# Reading an antibody interface: the 2-oxoglutarate oxidoreductase delta subunit

The target was the delta subunit of an archaeal 2-oxoglutarate oxidoreductase, or possibly one domain of it: MSLNQQTQVSTRGKKSFEVLVIKDRCKECSLCIELCPPKILERDSSYNRFGYRPTRVTDNSKCVGCRICEYACPEFAIFVKEVKQ

The starting binder was an antibody Fv with a heavy and a light variable domain: VH: EVQLVQSGPELKKPGASVKVSCKASGYTFTSYYMNWVRQAPGQGLEWMGWIYVGYSKPTYADDFKGRFVFSLDTSVSTAYLQISSLKAEDTAVYYCERGPLLGNWGQGTLVTVSS VL: DIQVTQSPSSLSASVGDRVTITCITSTDVRYPVNWYQQKPGKVPKLLISGASFLYPGVPSRFSGSGSGTDFTLTISSLQPEDVATYYCLQPGRLPQTFGQGTKVEIK

Backbone model:
Amino acid sequence: MSLNQQTQVSTRGKKSFEVLVIKDRCKECSLCIELCPPKILERDSSYNRFGYRPTRVTDNSKCVGCRICEYACPEFAIFVKEVKQ
Amino acid sequence: EVQLVQSGPELKKPGASVKVSCKASGYTFTSYYMNWVRQAPGQGLEWMGWIYVGYSKPTYADDFKGRFVFSLDTSVSTAYLQISSLKAEDTAVYYCERGPLLGNWGQGTLVTVSS
Amino acid sequence: DIQVTQSPSSLSASVGDRVTITCITSTDVRYPVNWYQQKPGKVPKLLISGASFLYPGVPSRFSGSGSGTDFTLTISSLQPEDVATYYCLQPGRLPQTFGQGTKVEIK
Repeated sequence: MSLNQQTQVSTRGKKSFEVLVIKDRCKECSLCIELCPPKILERDSSYNRFGYRPTRVTDNSKCVGCRICEYACPEFAIFVKEVKQ
Repeated sequence: EVQLVQSGPELKKPGASVKVSCKASGYTFTSYYMNWVRQAPGQGLEWMGWIYVGYSKPTYADDFKGRFVFSLDTSVSTAYLQISSLKAEDTAVYYCERGPLLGNWGQGTLVTVSS
Repeated sequence: DIQVTQSPSSLSASVGDRVTITCITSTDVRYPVNWYQQKPGKVPKLLISGASFLYPGVPSRFSGSGSGTDFTLTISSLQPEDVATYYCLQPGRLPQTFGQGTKVEIK
């Protein structure tokens, strides 16, 4: 299965989004996890440099681009990027 | 169960001050924002601003910069709205709401300012 | 500040009618609007977050849609207990701004 086939299926006539986490900024408040409507965010099992368990993305393909997580983060540790192609 | 219990109604004269309290329970107080929302009699909802409890960092809408002060006492899980130099147009119900976007509202506090 | 305009300002409808309320923002809002219901004499309640996500416990006759600048709240079959004023809120750019409200009444 080529990467081009999967990309074409998932993005035809529809915007796609990527959730980015700056792990070392995260202080584990869990607001983004609680607020994410498709529930695609969880606490990582790993620790960042400062001893916090940052947010990780479980299924980026389910992100709907609402940006609620970005808006809510008091540490500016999580962002939503529109993927154009 | 998340609860926000506000202080009772206030009747004040112009020029006085008032301090409305909002006591929170059922969640980690310091992990969330607290919104303040005003509703004048017969009017719509107006966002006054919010305070991020974890850093005690307020943000005010432009119309509420000056006489309106948000504060906290984290030892008793309580947020406060203080309004100084009260004017008749400050007559309204003042709500606290747990934020961001979480939808838990206090019951509202009616502040009446009249001569 | 972002202006948020609801339409209509008020409406009267019969039980069972489909009701549609619109919310238009003066610029593209990066974070979707919320919808609130305030019944007479009661505190506001969150109905819908993120333009389309129904808050737990809200009846399924409520739905939301939209993106960019145009958002819609729909009540598929109006019930007597839906008499209220409905507000949209754009939370995405500070200061947050509510629409002016839409008063829904039963004929």

Residues are numbered sequentially along each chain, without an antibody numbering scheme. All structures and outcomes described here were computed, and none was measured.

The site on the target combined helical residues, including L31, E34, L35, I68, E70, Y71 and A72, with loop residues such as P37, V64, C66, R67, P74 and E75. It offered nonpolar surface interspersed with charges. At the start, heavy CDR-H3 lay against the target's leucines, I68, Y71 and A72, while CDR-H2 reached P74 and E75. Light CDR-L1 faced C66, R67, E70 and Y71, and both antibody chains touched Y71.

Each mutant was compared with the parent, meaning the best design up to that point.

## 1. Heavy L102->F

Heavy L102->F left predicted affinity about the same. This CDR-H3 leucine had packed against target E34 and L35, and the larger phenylalanine reached L31 as well. Heavy Y33 also gained a hydrogen bond to the backbone of target A72. The extra contact brought no evident advantage, and the parent was kept.

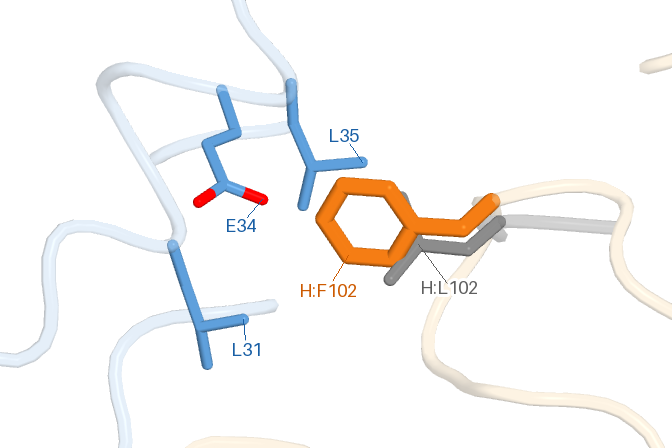
Heavy L102->F beside target L31, E34 and L35, with the old side chain in gray, the new one in orange and target residues in blue. In every panel, a dashed line is a polar contact in that particular model; the description keeps to bonds found in a majority of the models.

## 2. Light V33->P

Light V33->P had no appreciable predicted effect. Neither valine nor proline made a lasting contact with the target from this CDR-L1 position. Proline restricts the backbone, but the loop apparently tolerated it. Valine stayed.

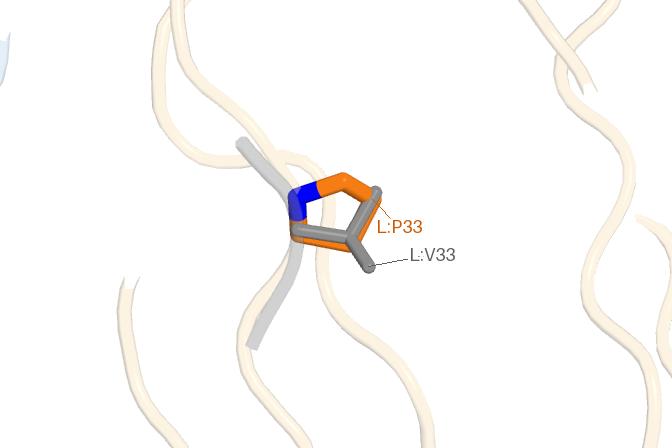
Light V33->P, with no target residue close enough to be drawn.

## 3. Heavy L101->I

The heavy L101->I mutant was predicted to bind about as well as the parent. In CDR-H3, leucine had touched target I68 and Y71, whereas isoleucine kept only Y71. The bond from heavy Y33 to the target A72 backbone appeared again. A similarly sized hydrophobic side chain seemed an adequate substitute, but it was not adopted.

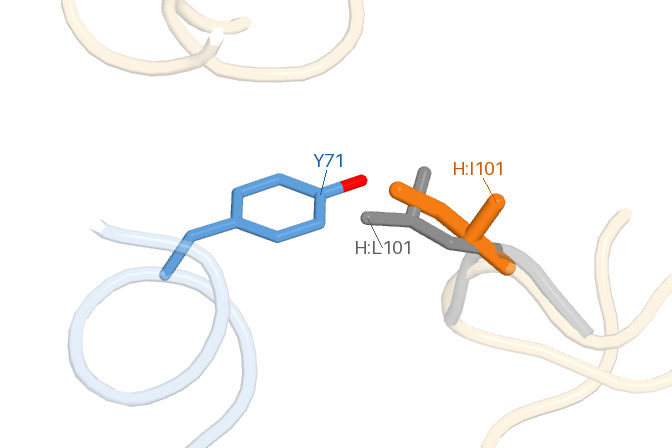
Heavy L101->I near target Y71, with the old binder laid onto the new pose.

## 4. Light Y31->I

Light Y31->I was expected neither to help nor to hurt. The CDR-L1 tyrosine had packed against target R67, E70 and Y71 and hydrogen-bonded to E70. Isoleucine kept R67 and Y71 but lost E70, while light F53 picked up target C66. The tyrosine's hydrogen bond thus appeared dispensable. The parent remained unchanged.

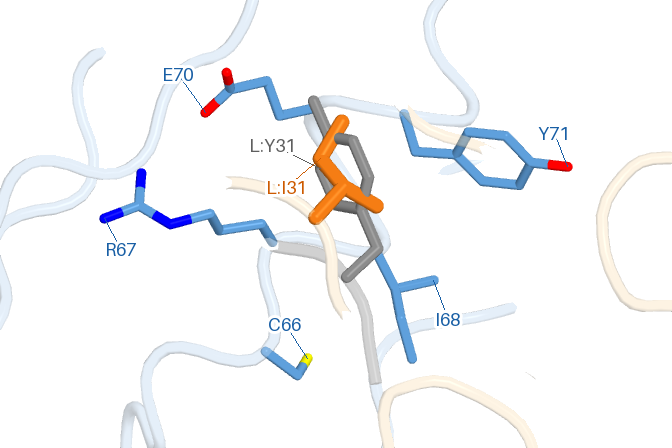
Light Y31->I among target C66, R67, I68, E70 and Y71.

## 5. Heavy R98->Q

Heavy R98->Q was predicted to weaken binding. The arginine, at the base of CDR-H3, had only grazed target E34, and the mutant could not be placed reliably on the target. So slight a contact hardly explains the loss. The positive charge may have complemented E34, or the arginine may have supported the loop. It was retained.

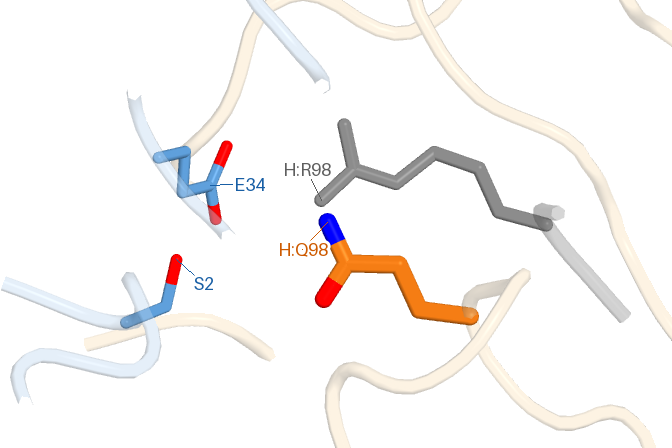
Heavy R98->Q with target S2 and E34.

## 6. Heavy Y52->A

Predicted affinity decreased with heavy Y52->A. The CDR-H2 tyrosine had rested against target P74, and with alanine the binding arrangement became uncertain. Aromatic rings pack well against proline, and a methyl group probably could not replace that surface. The substitution was dropped.

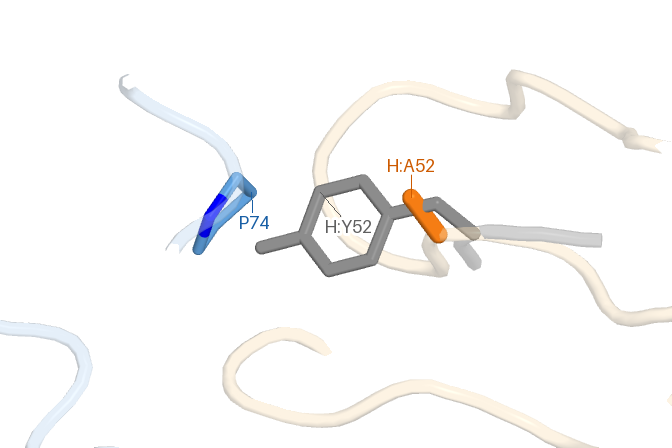
Heavy Y52->A beside target P74.

## 7. Light Y31->S

The light Y31->S mutant was predicted to bind better, and it became the parent. Serine gave up the tyrosine's contacts with target R67 and E70, kept Y71, and hydrogen-bonded to the backbone of C66.

The change spread across the interface. Light R30 gained a backbone hydrogen bond to target R67, and heavy Y33 packed against target A72 and bonded to its backbone. Heavy W50 and L101 lost target Y71, and heavy P100 lost target L31.

Since isoleucine had been neutral here, removing the ring was evidently not enough. A small polar residue may have let CDR-L1 settle against the target backbone. The heavy Y33 bond was unlikely to be the whole explanation, as it had also appeared in neutral mutants.

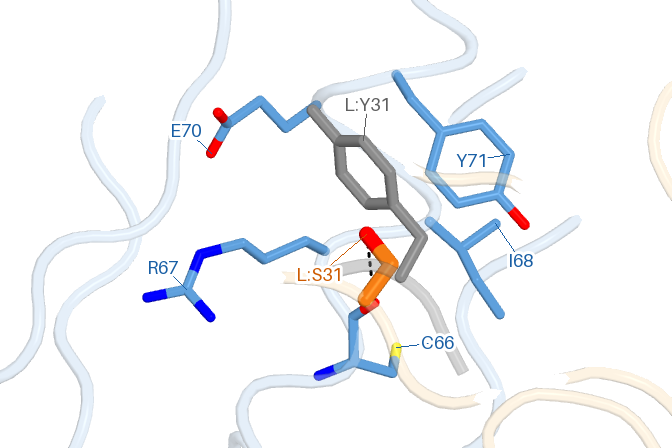
Light Y31->S among target C66, R67, I68, E70 and Y71.

## 8. Heavy K57->E

For heavy K57->E, the predicted effect was strongly negative. This CDR-H2 lysine had no persistent target contact, yet the mutant lacked a dependable placement. Direct contacts did not explain the result. Reversing the charge might have been unfavorable in a loop facing target E75. Lysine stayed.

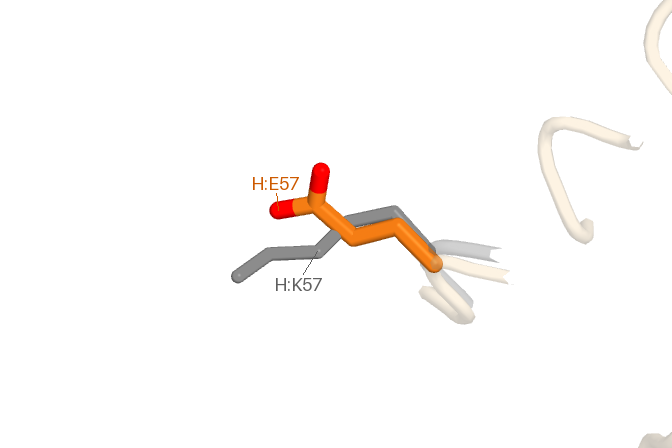
Heavy K57->E, with the mutant laid onto the earlier design's pose and no target residue close enough to be drawn.

## 9. Heavy L102->F

Heavy L102->F, now made in the parent carrying light S31, was predicted to bind far worse and was rejected. Leucine still packed against target E34 and L35, but phenylalanine no longer gave a convincing complex.

The same substitution had been neutral in the starting design. Perhaps the rearranged interface left less room for a ring. A result obtained in one parent need not transfer to another.

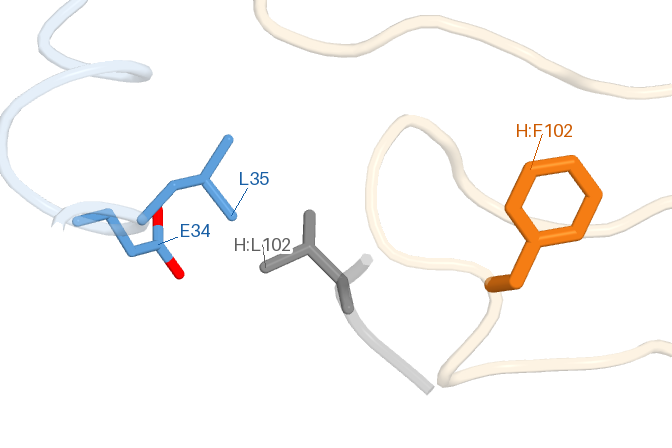
Heavy L102->F near target E34 and L35, with the mutant laid onto the earlier design's pose.

## 10. Light F53->T

Light F53->T was expected to hurt considerably. The CDR-L2 phenylalanine had covered target P37 and V64, and without it the antibody's position was poorly defined. Threonine, shorter and more polar, probably could not span this hydrophobic patch. The parent was kept.

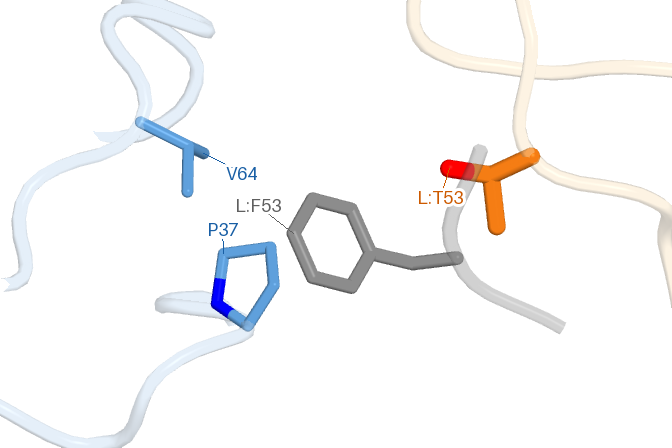
Light F53->T beside target P37 and V64.

## 11. Heavy L101->P

Heavy L101->P lowered predicted affinity and was discarded. Leucine had packed against target I68, whereas proline made no sustained contact, although heavy P100 regained target L31. The isoleucine tolerated earlier had still touched the target, so this position seemed to need some hydrophobic reach. Consecutive prolines may also have constrained CDR-H3.

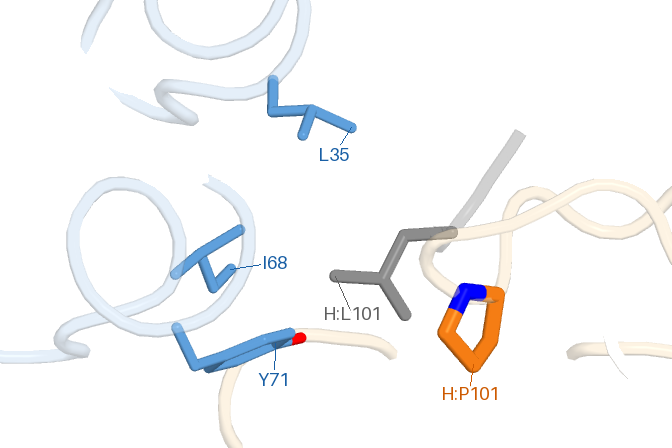
Heavy L101->P with target L35, I68 and Y71.

## 12. Heavy Y55->W

With heavy Y55->W, predicted binding was essentially unchanged. The CDR-H2 tyrosine had hydrogen-bonded to target K27 and E75 and packed against E75. Tryptophan lost K27, preserved both interactions with E75 and added packing against P74. Either aromatic hydrogen-bond donor seemed suitable, and tyrosine remained.

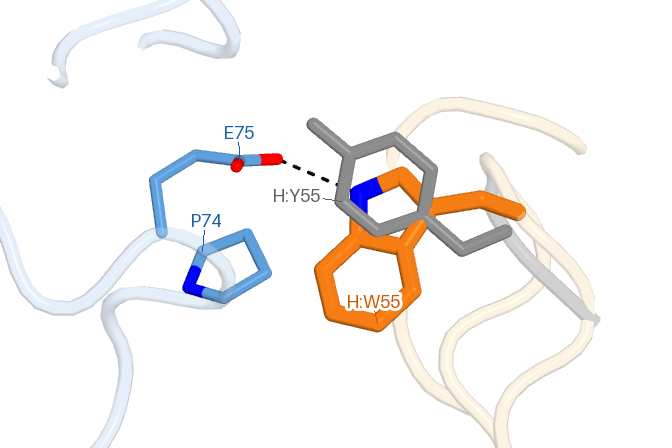
Heavy Y55->W beside target P74 and E75, with the old binder laid onto the new pose.

## 13. Heavy Y33->F

Heavy Y33->F was predicted to weaken binding sharply. The CDR-H1 tyrosine had packed against target L31 and A72 and hydrogen-bonded to the A72 backbone. The mutant had no trustworthy binding arrangement. Because phenylalanine lacks only the hydroxyl, that bond was probably important in this parent. Tyrosine was retained.

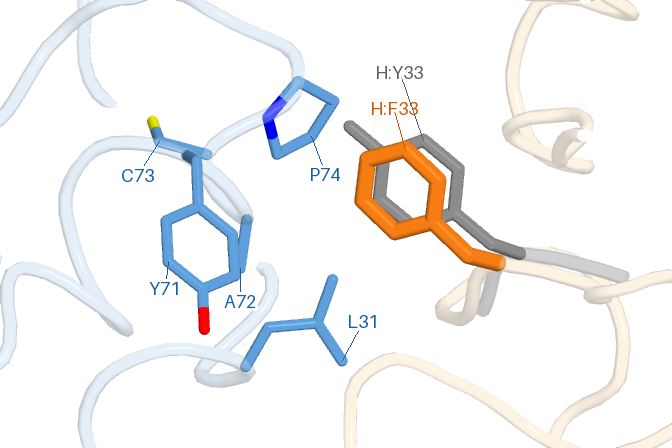
Heavy Y33->F among target L31, Y71, A72, C73 and P74.

## 14. Heavy P100->V

Predicted affinity fell steeply with heavy P100->V. The CDR-H3 proline had nestled against target L35 and A72, while the valine mutant could not be positioned with confidence. Valine is also small and nonpolar, which suggested that proline's ring shape or backbone restraint mattered. The substitution was not kept.

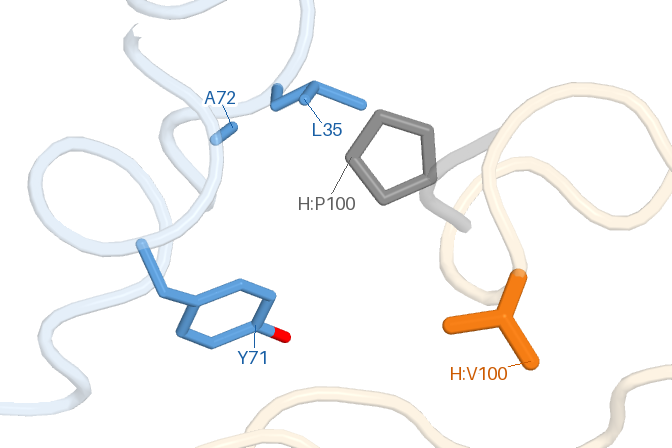
Heavy P100->V near target L35, Y71 and A72, with the mutant laid onto the earlier design's pose.

## 15. Light P91->M

The predicted effect of light P91->M was negative. In CDR-L3, proline had packed against target Y71. Methionine touched I68 instead, and light S31 also lost its contact with Y71. The longer, flexible side chain apparently disturbed the packing around that ring. Proline stayed.

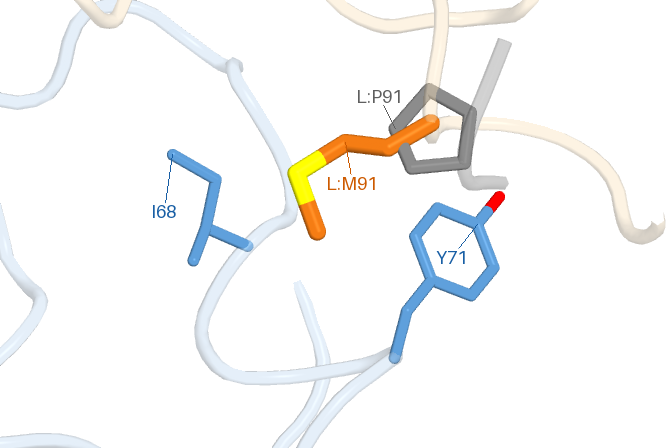
Light P91->M beside target I68 and Y71.

## 16. Light P95->Q

Light P95->Q was predicted to strengthen binding greatly, and this mutant became the parent. Neither residue at this CDR-L3 position made steady contact with the target. The gains came at nearby light R93, which now packed against target Y71 and hydrogen-bonded to the backbone of E70 and C73.

Removing proline may have freed the loop to bring the arginine into place, where its side chain could donate hydrogen bonds to backbone carbonyls. Whether glutamine itself mattered was unclear, since no other replacement was tried.

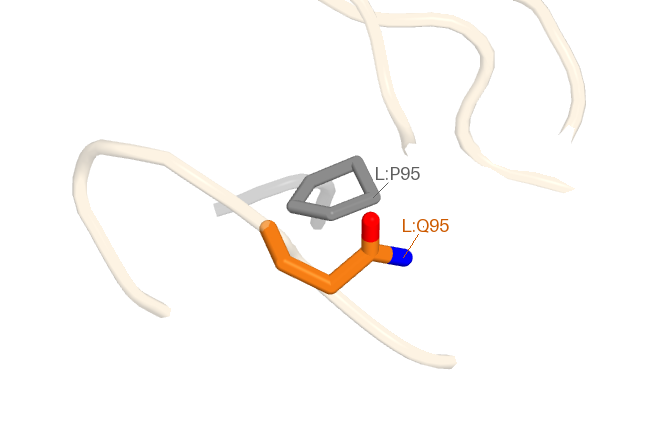
Light P95->Q, with no target residue close enough to be drawn.

## 17. Heavy P100->S

The heavy P100->S mutant was predicted to bind much worse and was set aside. Proline had still packed against target L35 and A72, and serine gave no reliable placement. With both a polar and a nonpolar replacement faring badly, the proline ring itself seemed important to CDR-H3.

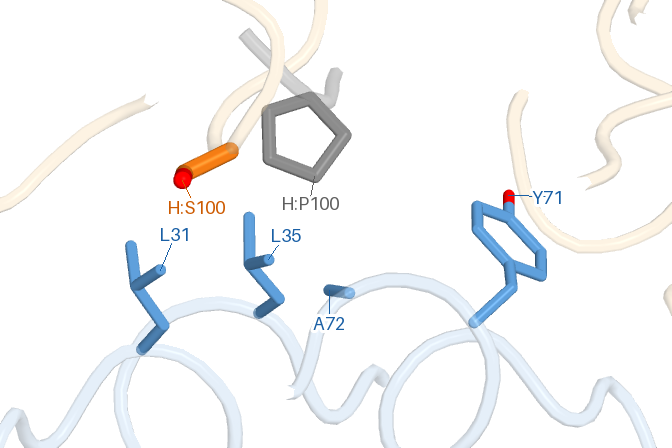
Heavy P100->S near target L31, L35, Y71 and A72, with the mutant laid onto the earlier design's pose.

## The final design

The best design carried light Y31->S and light P95->Q, with the heavy chain unchanged: VH: EVQLVQSGPELKKPGASVKVSCKASGYTFTSYYMNWVRQAPGQGLEWMGWIYVGYSKPTYADDFKGRFVFSLDTSVSTAYLQISSLKAEDTAVYYCERGPLLGNWGQGTLVTVSS VL: DIQVTQSPSSLSASVGDRVTITCITSTDVRSPVNWYQQKPGKVPKLLISGASFLYPGVPSRFSGSGSGTDFTLTISSLQPEDVATYYCLQPGRLQQTFGQGTKVEIK

It was predicted to bind far better than the starting antibody, and its interface was modelled with confidence. Light R93 now also packed against target F76. Light S31 still touched target Y71, although its bond to C66 was no longer seen.

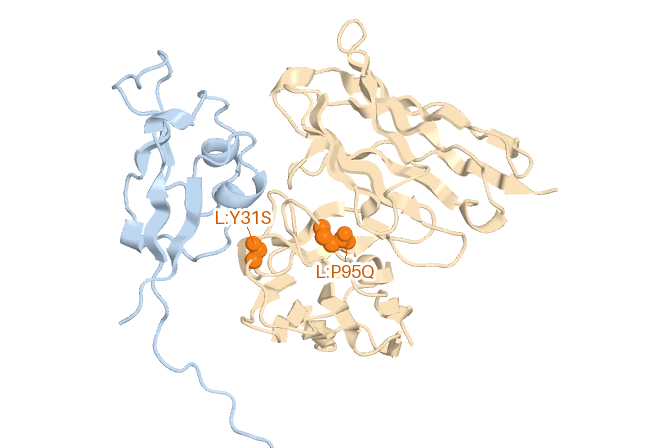
The final complex, with the target in pale blue, the binder in pale orange and the side chains that differ from the start as orange spheres.

## What this target wants from a binder

The predictions favored aromatic side chains over the target's nonpolar patches: heavy Y52 on P74, light F53 on P37, P38 and V64, and heavy Y33 on L31 and A72, with its hydroxyl bonded to the A72 backbone. At heavy 55, tyrosine or tryptophan suited target E75. In CDR-H3, they favored proline at heavy 100 and aliphatic side chains at 101 and 102, covering target L35, I68 and A72.

Around target Y71, the predictions favored a small polar residue at light 31, proline at light 91, and glutamine at light 95, which seemed to let light R93 reach the target backbone. Heavy Y32 bonded to target E34 and light R30 formed a salt bridge with target E70, but neither was varied.

The models argued against shrinking the aromatics at heavy 52 and light 53, removing the heavy Y33 hydroxyl, or replacing heavy P100 or light P91. They also disfavored proline at heavy 101 and, once light S31 was present, phenylalanine at heavy 102. Finally, they favored keeping the positively charged heavy R98 and K57, even though these residues made little or no contact with the target.